The surface this nanobody covers on its target, a YchJ family protein from the Alteromonas/Salinimonas group, is made of several strands, the helices beside them and nearby loops. Aromatic and aliphatic side chains mix there with polar and charged ones. Every structure and binding outcome below comes from computation, not measurement.

Target sequence: MRCYCCSSLLYADCCEPIVDKHEAASTAEALMRSRFTAYCLQKYQYIVDTYSADERAGLIAEDIAKSAADTRWFALNINETNTAAQTVEFSAFFFEKNKTGKLHETSEFVLENNQWRYRSGTIHNDSGMMKIGRNDPCPCLSNKKFKQCCAQTK

Starting nanobody (VHH): QVQLQESGGGSVQPGGSLTLSCAASGYTSFIETMGWFRQAPGKENEGVAAIDLSDGSTTYADSVKGRFTISRDNAKDTVYLRMNSLKPEDTAIYYCASRRRYILNAPSETYWGQGTQVTVSS

Modelled complex:
Amino acid sequence: MRCYCCSSLLYADCCEPIVDKHEAASTAEALMRSRFTAYCLQKYQYIVDTYSADERAGLIAEDIAKSAADTRWFALNINETNTAAQTVEFSAFFFEKNKTGKLHETSEFVLENNQWRYRSGTIHNDSGMMKIGRNDPCPCLSNKKFKQCCAQTK
Amino acid sequence: QVQLQESGGGSVQPGGSLTLSCAASGYTSFIETMGWFRQAPGKENEGVAAIDLSDGSTTYADSVKGRFTISRDNAKDTVYLRMNSLKPEDTAIYYCASRRRYILNAPSETYWGQGTQVTVSS
Repeated sequence: MRCYCCSSLLYADCCEPIVDKHEAASTAEALMRSRFTAYCLQKYQYIVDTYSADERAGLIAEDIAKSAADTRWFALNINETNTAAQTVEFSAFFFEKNKTGKLHETSEFVLENNQWRYRSGTIHNDSGMMKIGRNDPCPCLSNKKFKQCCAQTK
Repeated sequence: QVQLQESGGGSVQPGGSLTLSCAASGYTSFIETMGWFRQAPGKENEGVAAIDLSDGSTTYADSVKGRFTISRDNAKDTVYLRMNSLKPEDTAIYYCASRRRYILNAPSETYWGQGTQVTVSS
């Protein structure tokens, strides 16, 4: 099956080894993709475990689950990676109730004990509820129209 | 990320009225609540009024119920605090605050305005 993170790889060759088999993400981008996949699979302990130690303090998987309860993530676009700054800029797309939205974020990652961890992020001002045209290319990069792809899973 | 711009503070006599406003700009899409806090000289910071942006419900401190009204203009990302029947005890610096919900990576966060002085004296 295609990976949830929209990388064009199969799930077994992309996020599954990292999320389910506990392999270390090789890059900040791979960690970002694995965290997005974990949200799609409701694997919230993985989200807690992959925050940096400072950001993880006091956070439990139930807190993440409560915040995510009304949101279904369906597509991820990696806009840019910066290896020197250890950042990943992405657009993540979601359904919330009967509306579509986008989170556009530049996230900073760090290595802790040679494992990538999420540290912080800046949310860009074009984030929020938005409309995606039925005939627009699907944000999941399937090369299908939205109406024939992710819109059917709404 | 979110900037809050307060206005409307000033000096009035007891029994007077003022309206404070707070305009939110920048990234505002995931703000779940907006409200007002105040700090009088020598006192702790006190919540005054809040409005839930999802359903419009409001809350008030007991000390201001019936005298103060919080409202919003969704088109302008602006909330207002109408303050009637002002008393010397209402003298304080009033702060606008907004709270962003937890969204994907980013934790919940509270943003604060710079504060605006309200003085009630004869």

Residues are numbered sequentially along each chain, not by an antibody scheme. Each mutant is made from the baseline, the best design up to that point, and compared with it.

## Mutant 1: p.Tyr102Arg

How does p.Tyr102Arg, in CDR3, compare with the starting nanobody in affinity for the target?

Result: It is predicted to outperform it by a wide margin and becomes the baseline. The binder's Tyr102 rests against target Leu59, Ile64 and Ser67. Arginine keeps the last two contacts and adds a hydrogen bond to target Tyr51. Its long, flexible chain probably suits the site because the stem can pack while the tip reaches a polar partner.

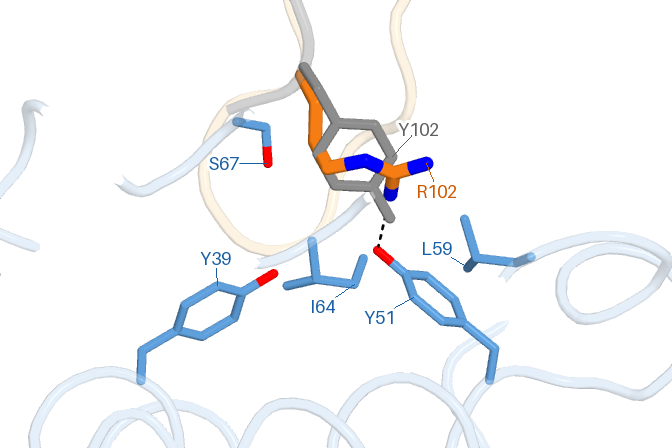
p.Tyr102Arg with target Tyr51, Leu59, Ile64 and Ser67, showing the old side chain in gray, the new one in orange and target residues in blue. Each close-up shows one of several predicted models, with close polar atoms joined by dashes; the text follows the consensus of the predictions, so the two can differ.

## Mutant 2: p.Leu104Thr

Should p.Leu104Thr, in CDR3, go into the affinity-maturation round?

Result: No; it is predicted to undermine binding severely, so leucine stays. The binder's Leu104 nestles among target Phe36, Tyr39, Trp73, Phe90 and Leu103, and its backbone hydrogen-bonds to Tyr39. With threonine, no reliable complex emerges. A hydroxyl group is probably unwelcome in this hydrophobic pocket.

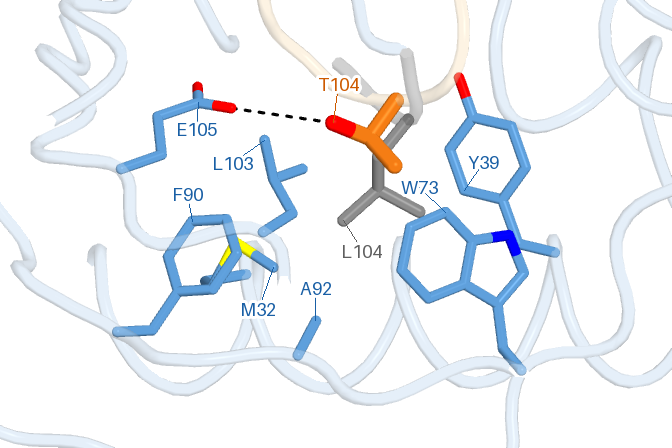
p.Leu104Thr with target Tyr39, Trp73, Phe90 and Leu103.

## Mutant 3: p.Ala106Ser

Is the CDR3 mutant p.Ala106Ser predicted to bind more strongly?

Result: No, it appears comparable, and the baseline stands. Serine trades alanine's contact with target Ile123 for a hydrogen bond to target Glu105, while binder Tyr27 loses touch with target Ser127. The polar gain and the packing losses may roughly cancel.

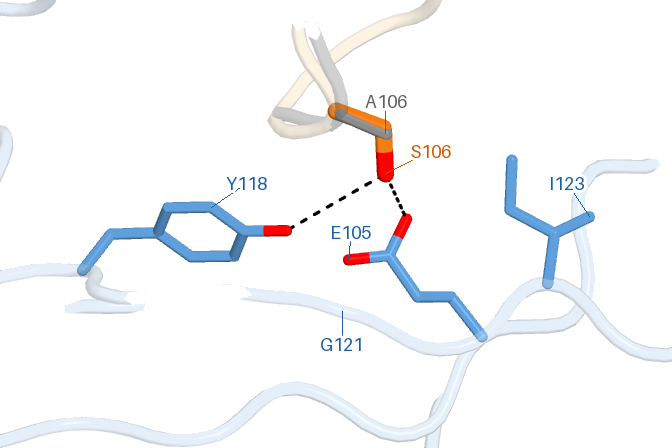
p.Ala106Ser with target Glu105, Tyr118, Gly121 and Ile123.

## Mutant 4: p.Leu104Gly

How does p.Leu104Gly compare with the baseline in affinity?

Result: It is predicted to fall short and is dropped. Glycine keeps the backbone hydrogen bond to target Tyr39 but gives up all of leucine's packing. Binder Asn105 gains a hydrogen bond to Tyr39 and loses contact with target Met32, and binder Gln1 loses its backbone hydrogen bond to target Asn125. The penalty is smaller than with threonine, suggesting that an empty pocket costs less than a polar occupant.

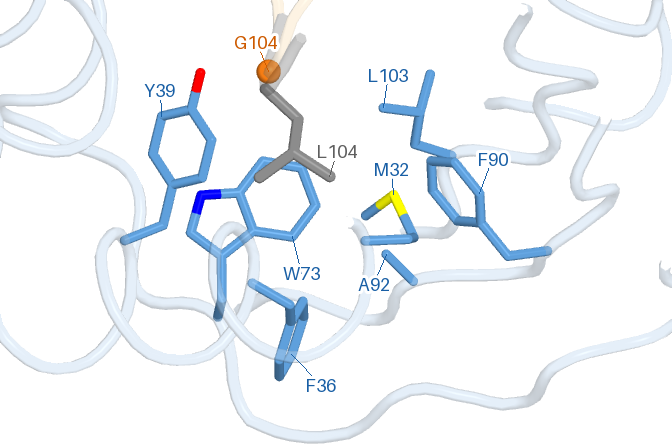
p.Leu104Gly with target Phe36, Tyr39, Trp73, Phe90 and Leu103.

## Mutant 5: p.Arg100Lys

Should p.Arg100Lys, in CDR3, go into the maturation round?

Result: It is optional; predicted binding is about the same, and the baseline keeps arginine. Both side chains lie against target Ile123, presumably a job that either long aliphatic stem can do. Binder Tyr27 loses its contacts with target Asn125 and Ser127 at no evident cost.

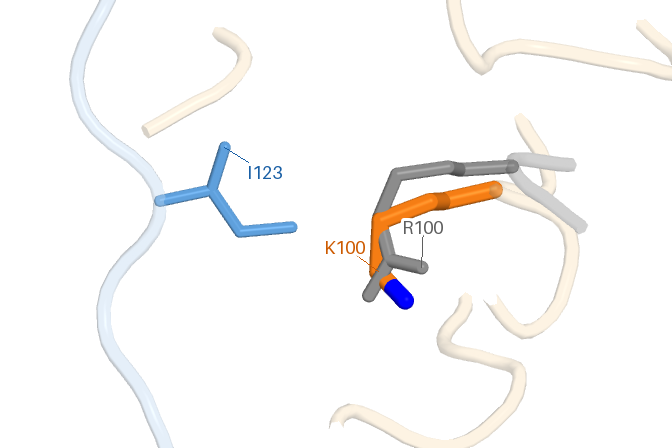
p.Arg100Lys with target Ile123.

## Mutant 6: p.Leu104Ile

Is p.Leu104Ile predicted to bind more strongly?

Result: No, it appears to bind more weakly, so leucine remains. Isoleucine preserves the backbone hydrogen bond and the packing against target Phe36, Tyr39, Trp73 and Leu103, but misses Phe90. Binder Arg102 also loses contact with target Ser67. New hydrogen bonds, from binder Arg101 to target Thr71 and the Ser67 backbone and from binder Asn105 to target Ser107, do not compensate. Shape seems to matter as well as hydrophobicity, since isoleucine branches nearer the backbone and may fill the pocket less deeply.

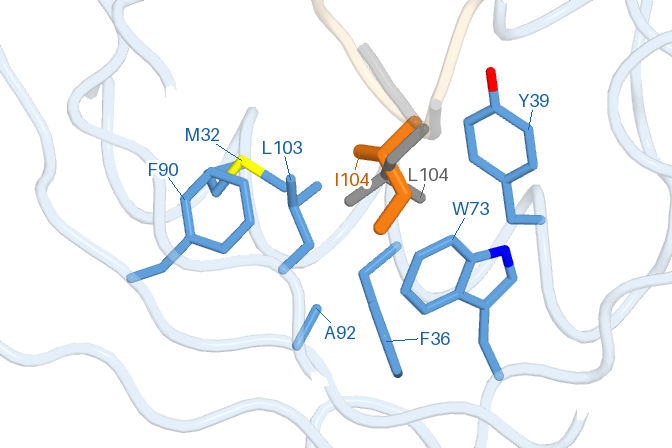
p.Leu104Ile with target Phe36, Tyr39, Trp73, Phe90 and Leu103.

## Mutant 7: p.Ala106Arg

How does p.Ala106Arg compare with the baseline in affinity?

Result: It is predicted to outperform the baseline and replaces it, joining p.Tyr102Arg. Alanine reaches only target Ile123, whereas arginine also extends across Glu105, Ser120 and Gly121. The wider coverage is a likely source of the gain, and a positive charge near the target's Glu105 may help.

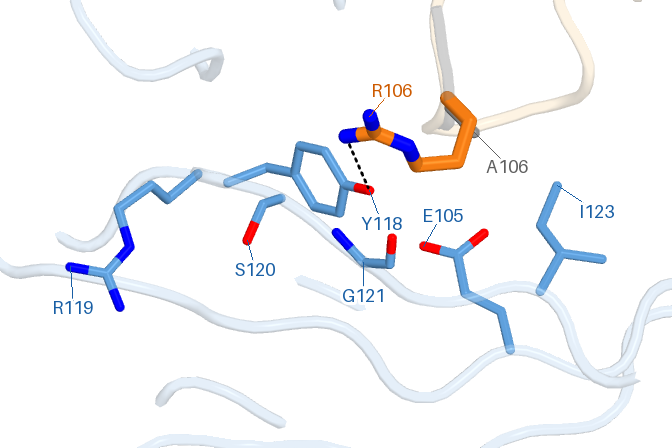
p.Ala106Arg with target Glu105, Tyr118, Ser120, Gly121 and Ile123.

## Mutant 8: p.Arg102Ile

Should p.Arg102Ile go into the maturation round?

Result: No; it is expected to undermine binding, so arginine is retained. In this baseline, Arg102 hydrogen-bonds to target Tyr51 and touches Leu59, Ile64 and Ser67. Isoleucine lies against Asp63, Ile64 and Ser67, with a backbone hydrogen bond to Ser67, but loses Tyr51 and Leu59. Binder Arg101 gains hydrogen bonds to target Thr71 and the Ser67 backbone, and binder Pro107 now touches Tyr51. Both tyrosine and isoleucine lack arginine's hydrogen bond to Tyr51, which supports the inference that it matters.

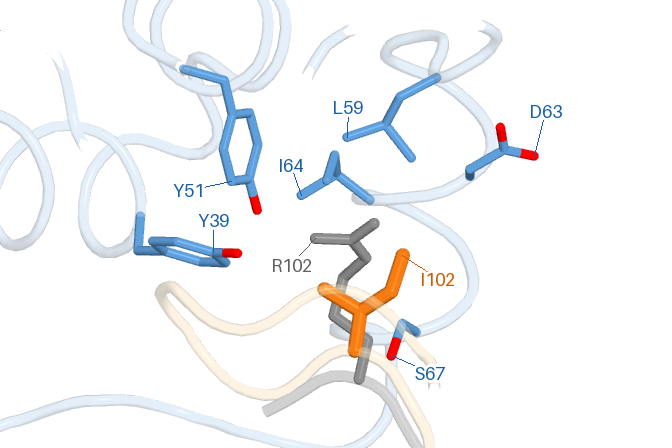
p.Arg102Ile with target Tyr51, Leu59, Asp63, Ile64 and Ser67.

## Mutant 9: p.Leu53Thr

Is the CDR2 mutant p.Leu53Thr predicted to bind more strongly?

Result: No, it appears comparable, and the baseline is unchanged. Neither leucine nor threonine makes a lasting contact with the target, which is consistent with a smaller, more polar side chain making little difference here.

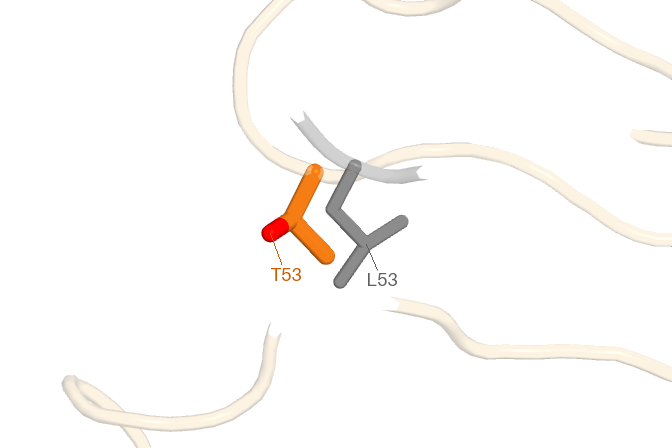
p.Leu53Thr, with no target residue near enough to be drawn.

## Mutant 10: p.Leu104Glu

How does p.Leu104Glu compare with the baseline in affinity?

Result: It is predicted to fall far short and is discarded. Leucine sits among target Tyr39, Trp73, Phe90 and Leu103, whereas the glutamate mutant cannot be placed on the target with confidence. Burying a carboxylate there would strip away its water without supplying a countercharge. This fits the threonine result, as both polar replacements fare worse than glycine or isoleucine.

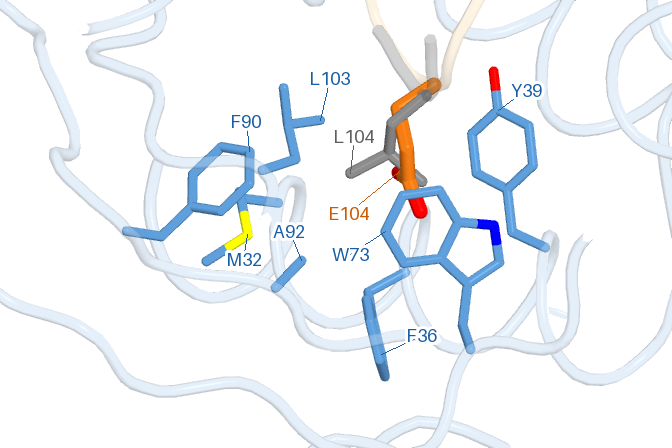
p.Leu104Glu with target Tyr39, Trp73, Phe90 and Leu103.

## Mutant 11: p.Arg101Glu

Should p.Arg101Glu, in CDR3, go into the maturation round?

Result: No; it is predicted to weaken binding greatly, and arginine stays. The binder's Arg101 forms a salt bridge with target Glu96, and reversing its charge leaves no trustworthy model of the complex. The likely reason is that attraction becomes repulsion, although this mutant cannot separate the lost bridge from the added negative charge.

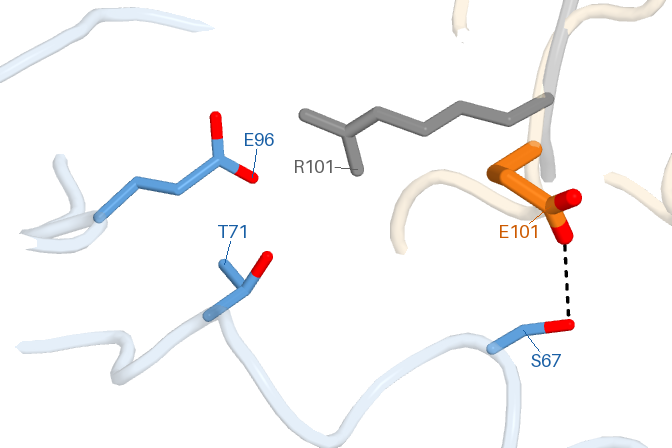
p.Arg101Glu with target Ser67, Thr71 and Glu96.

## Mutant 12: p.Ser29Asp

Is the CDR1 mutant p.Ser29Asp predicted to bind more strongly?

Result: Yes, it appears to bind more strongly, and it joins p.Tyr102Arg + p.Ala106Arg in a new baseline. Serine touches target Gly128 and hydrogen-bonds to the backbone of Met129. Aspartate keeps both interactions and also packs against Met129. That added contact may contribute, as may the carboxylate's strength as a hydrogen-bond acceptor.

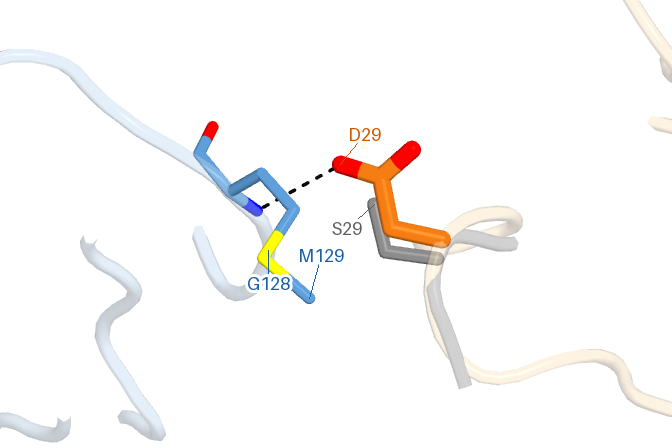
p.Ser29Asp with target Gly128 and Met129.

## Mutant 13: p.Ser54Asp

How does p.Ser54Asp, in CDR2, compare with the baseline in affinity?

Result: It is predicted to fall far short, so serine is kept. The binder's Ser54 has no consistent contact with the target, yet the aspartate mutant yields no dependable binding arrangement. The contacts do not explain this loss.

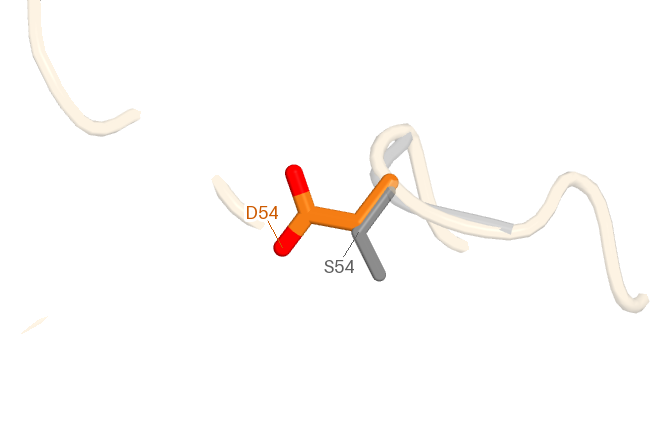
p.Ser54Asp overlaid on the baseline's pose, with no target residue near enough to be drawn.

## Mutant 14: p.Asn105Ile

Should p.Asn105Ile, in CDR3, go into the maturation round?

Result: No; it is expected to undermine binding badly and is left out. The binder's Asn105 hydrogen-bonds to target Arg35 and Glu105, makes a backbone hydrogen bond to Tyr51 and rests against Tyr118. With isoleucine, no convincing complex is found. An amide can both donate and accept hydrogen bonds, so a hydrocarbon replacement probably strands two charged target residues.

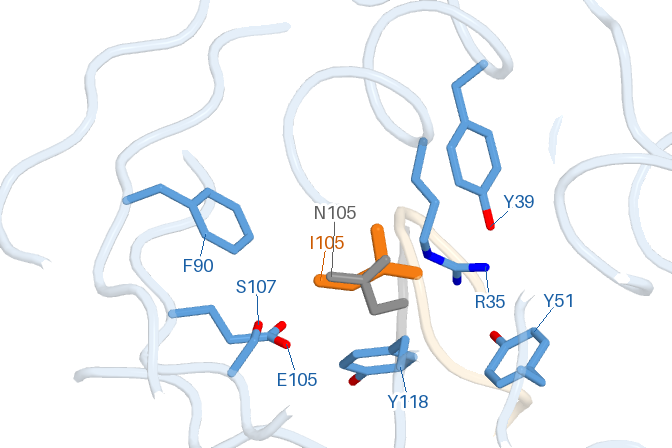
p.Asn105Ile with target Arg35, Tyr51, Glu105 and Tyr118.

## Mutant 15: p.Arg106Tyr

Is p.Arg106Tyr predicted to bind more strongly?

Result: No, it appears to bind much more weakly, and the baseline holds. Here Arg106 spans target Glu105, Ser120, Gly121 and Ile123 and hydrogen-bonds to Tyr118. Tyrosine keeps only Gly121 and Ile123. Binder Asn105 loses its hydrogen bond to target Glu105, and binder Gln1 and Tyr27 both let go of target Asn125, although binder Leu104 gains contact with target Phe36. Since alanine and serine perform alike and arginine does better, the site seems to reward flexible reach and perhaps charge, while a rigid ring may disturb its neighbours.

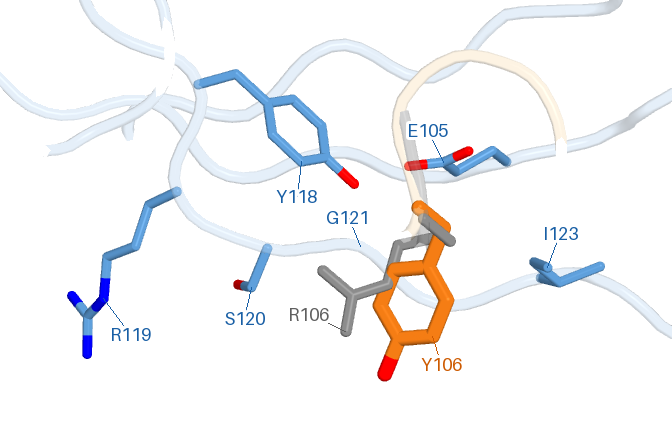
p.Arg106Tyr with target Glu105, Tyr118, Ser120, Gly121 and Ile123.

## The resulting design

The best design overall is p.Ser29Asp + p.Tyr102Arg + p.Ala106Arg. Its interface is modelled with confidence, and it is predicted to bind far better than the starting nanobody.

Final sequence: QVQLQESGGGSVQPGGSLTLSCAASGYTDFIETMGWFRQAPGKENEGVAAIDLSDGSTTYADSVKGRFTISRDNAKDTVYLRMNSLKPEDTAIYYCASRRRRILNRPSETYWGQGTQVTVSS

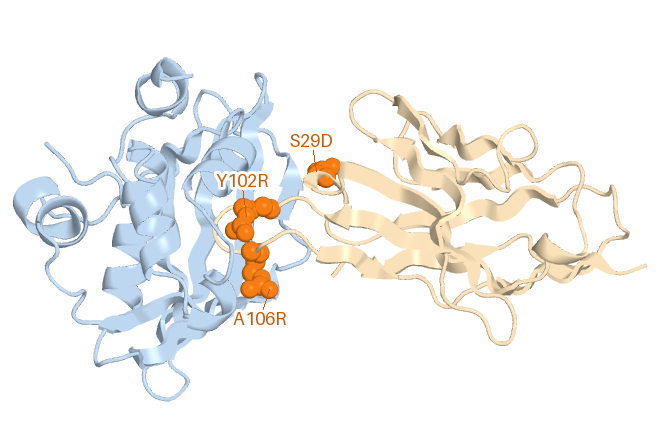
The whole final complex, with the target in pale blue, the binder in pale orange and the side chains that differ from the start as orange spheres.

## What this target wants

The predictions favor an interface carried by CDR3. Binder position 104 does best with leucine in the pocket formed by target Tyr39, Trp73, Phe90 and Leu103. Around it, they favor arginine at 101 to pair with target Glu96, arginine at 102 to reach target Tyr51, asparagine at 105 to link target Arg35 and Glu105, and arginine at 106 to span the surface from target Glu105 to Ile123. In CDR1, aspartate is preferred over serine at 29, beside target Gly128 and Met129. Position 100 accepts lysine or arginine, and 53 accepts threonine or leucine.

The largest predicted losses come from polar or charged side chains at 104, charge reversal at 101, isoleucine at 105 and tyrosine at 106. Glycine or isoleucine at 104, and isoleucine at 102, cost less but are still disfavored. The predictions also warn against aspartate at 54, even though the serine there makes no lasting contact with the target.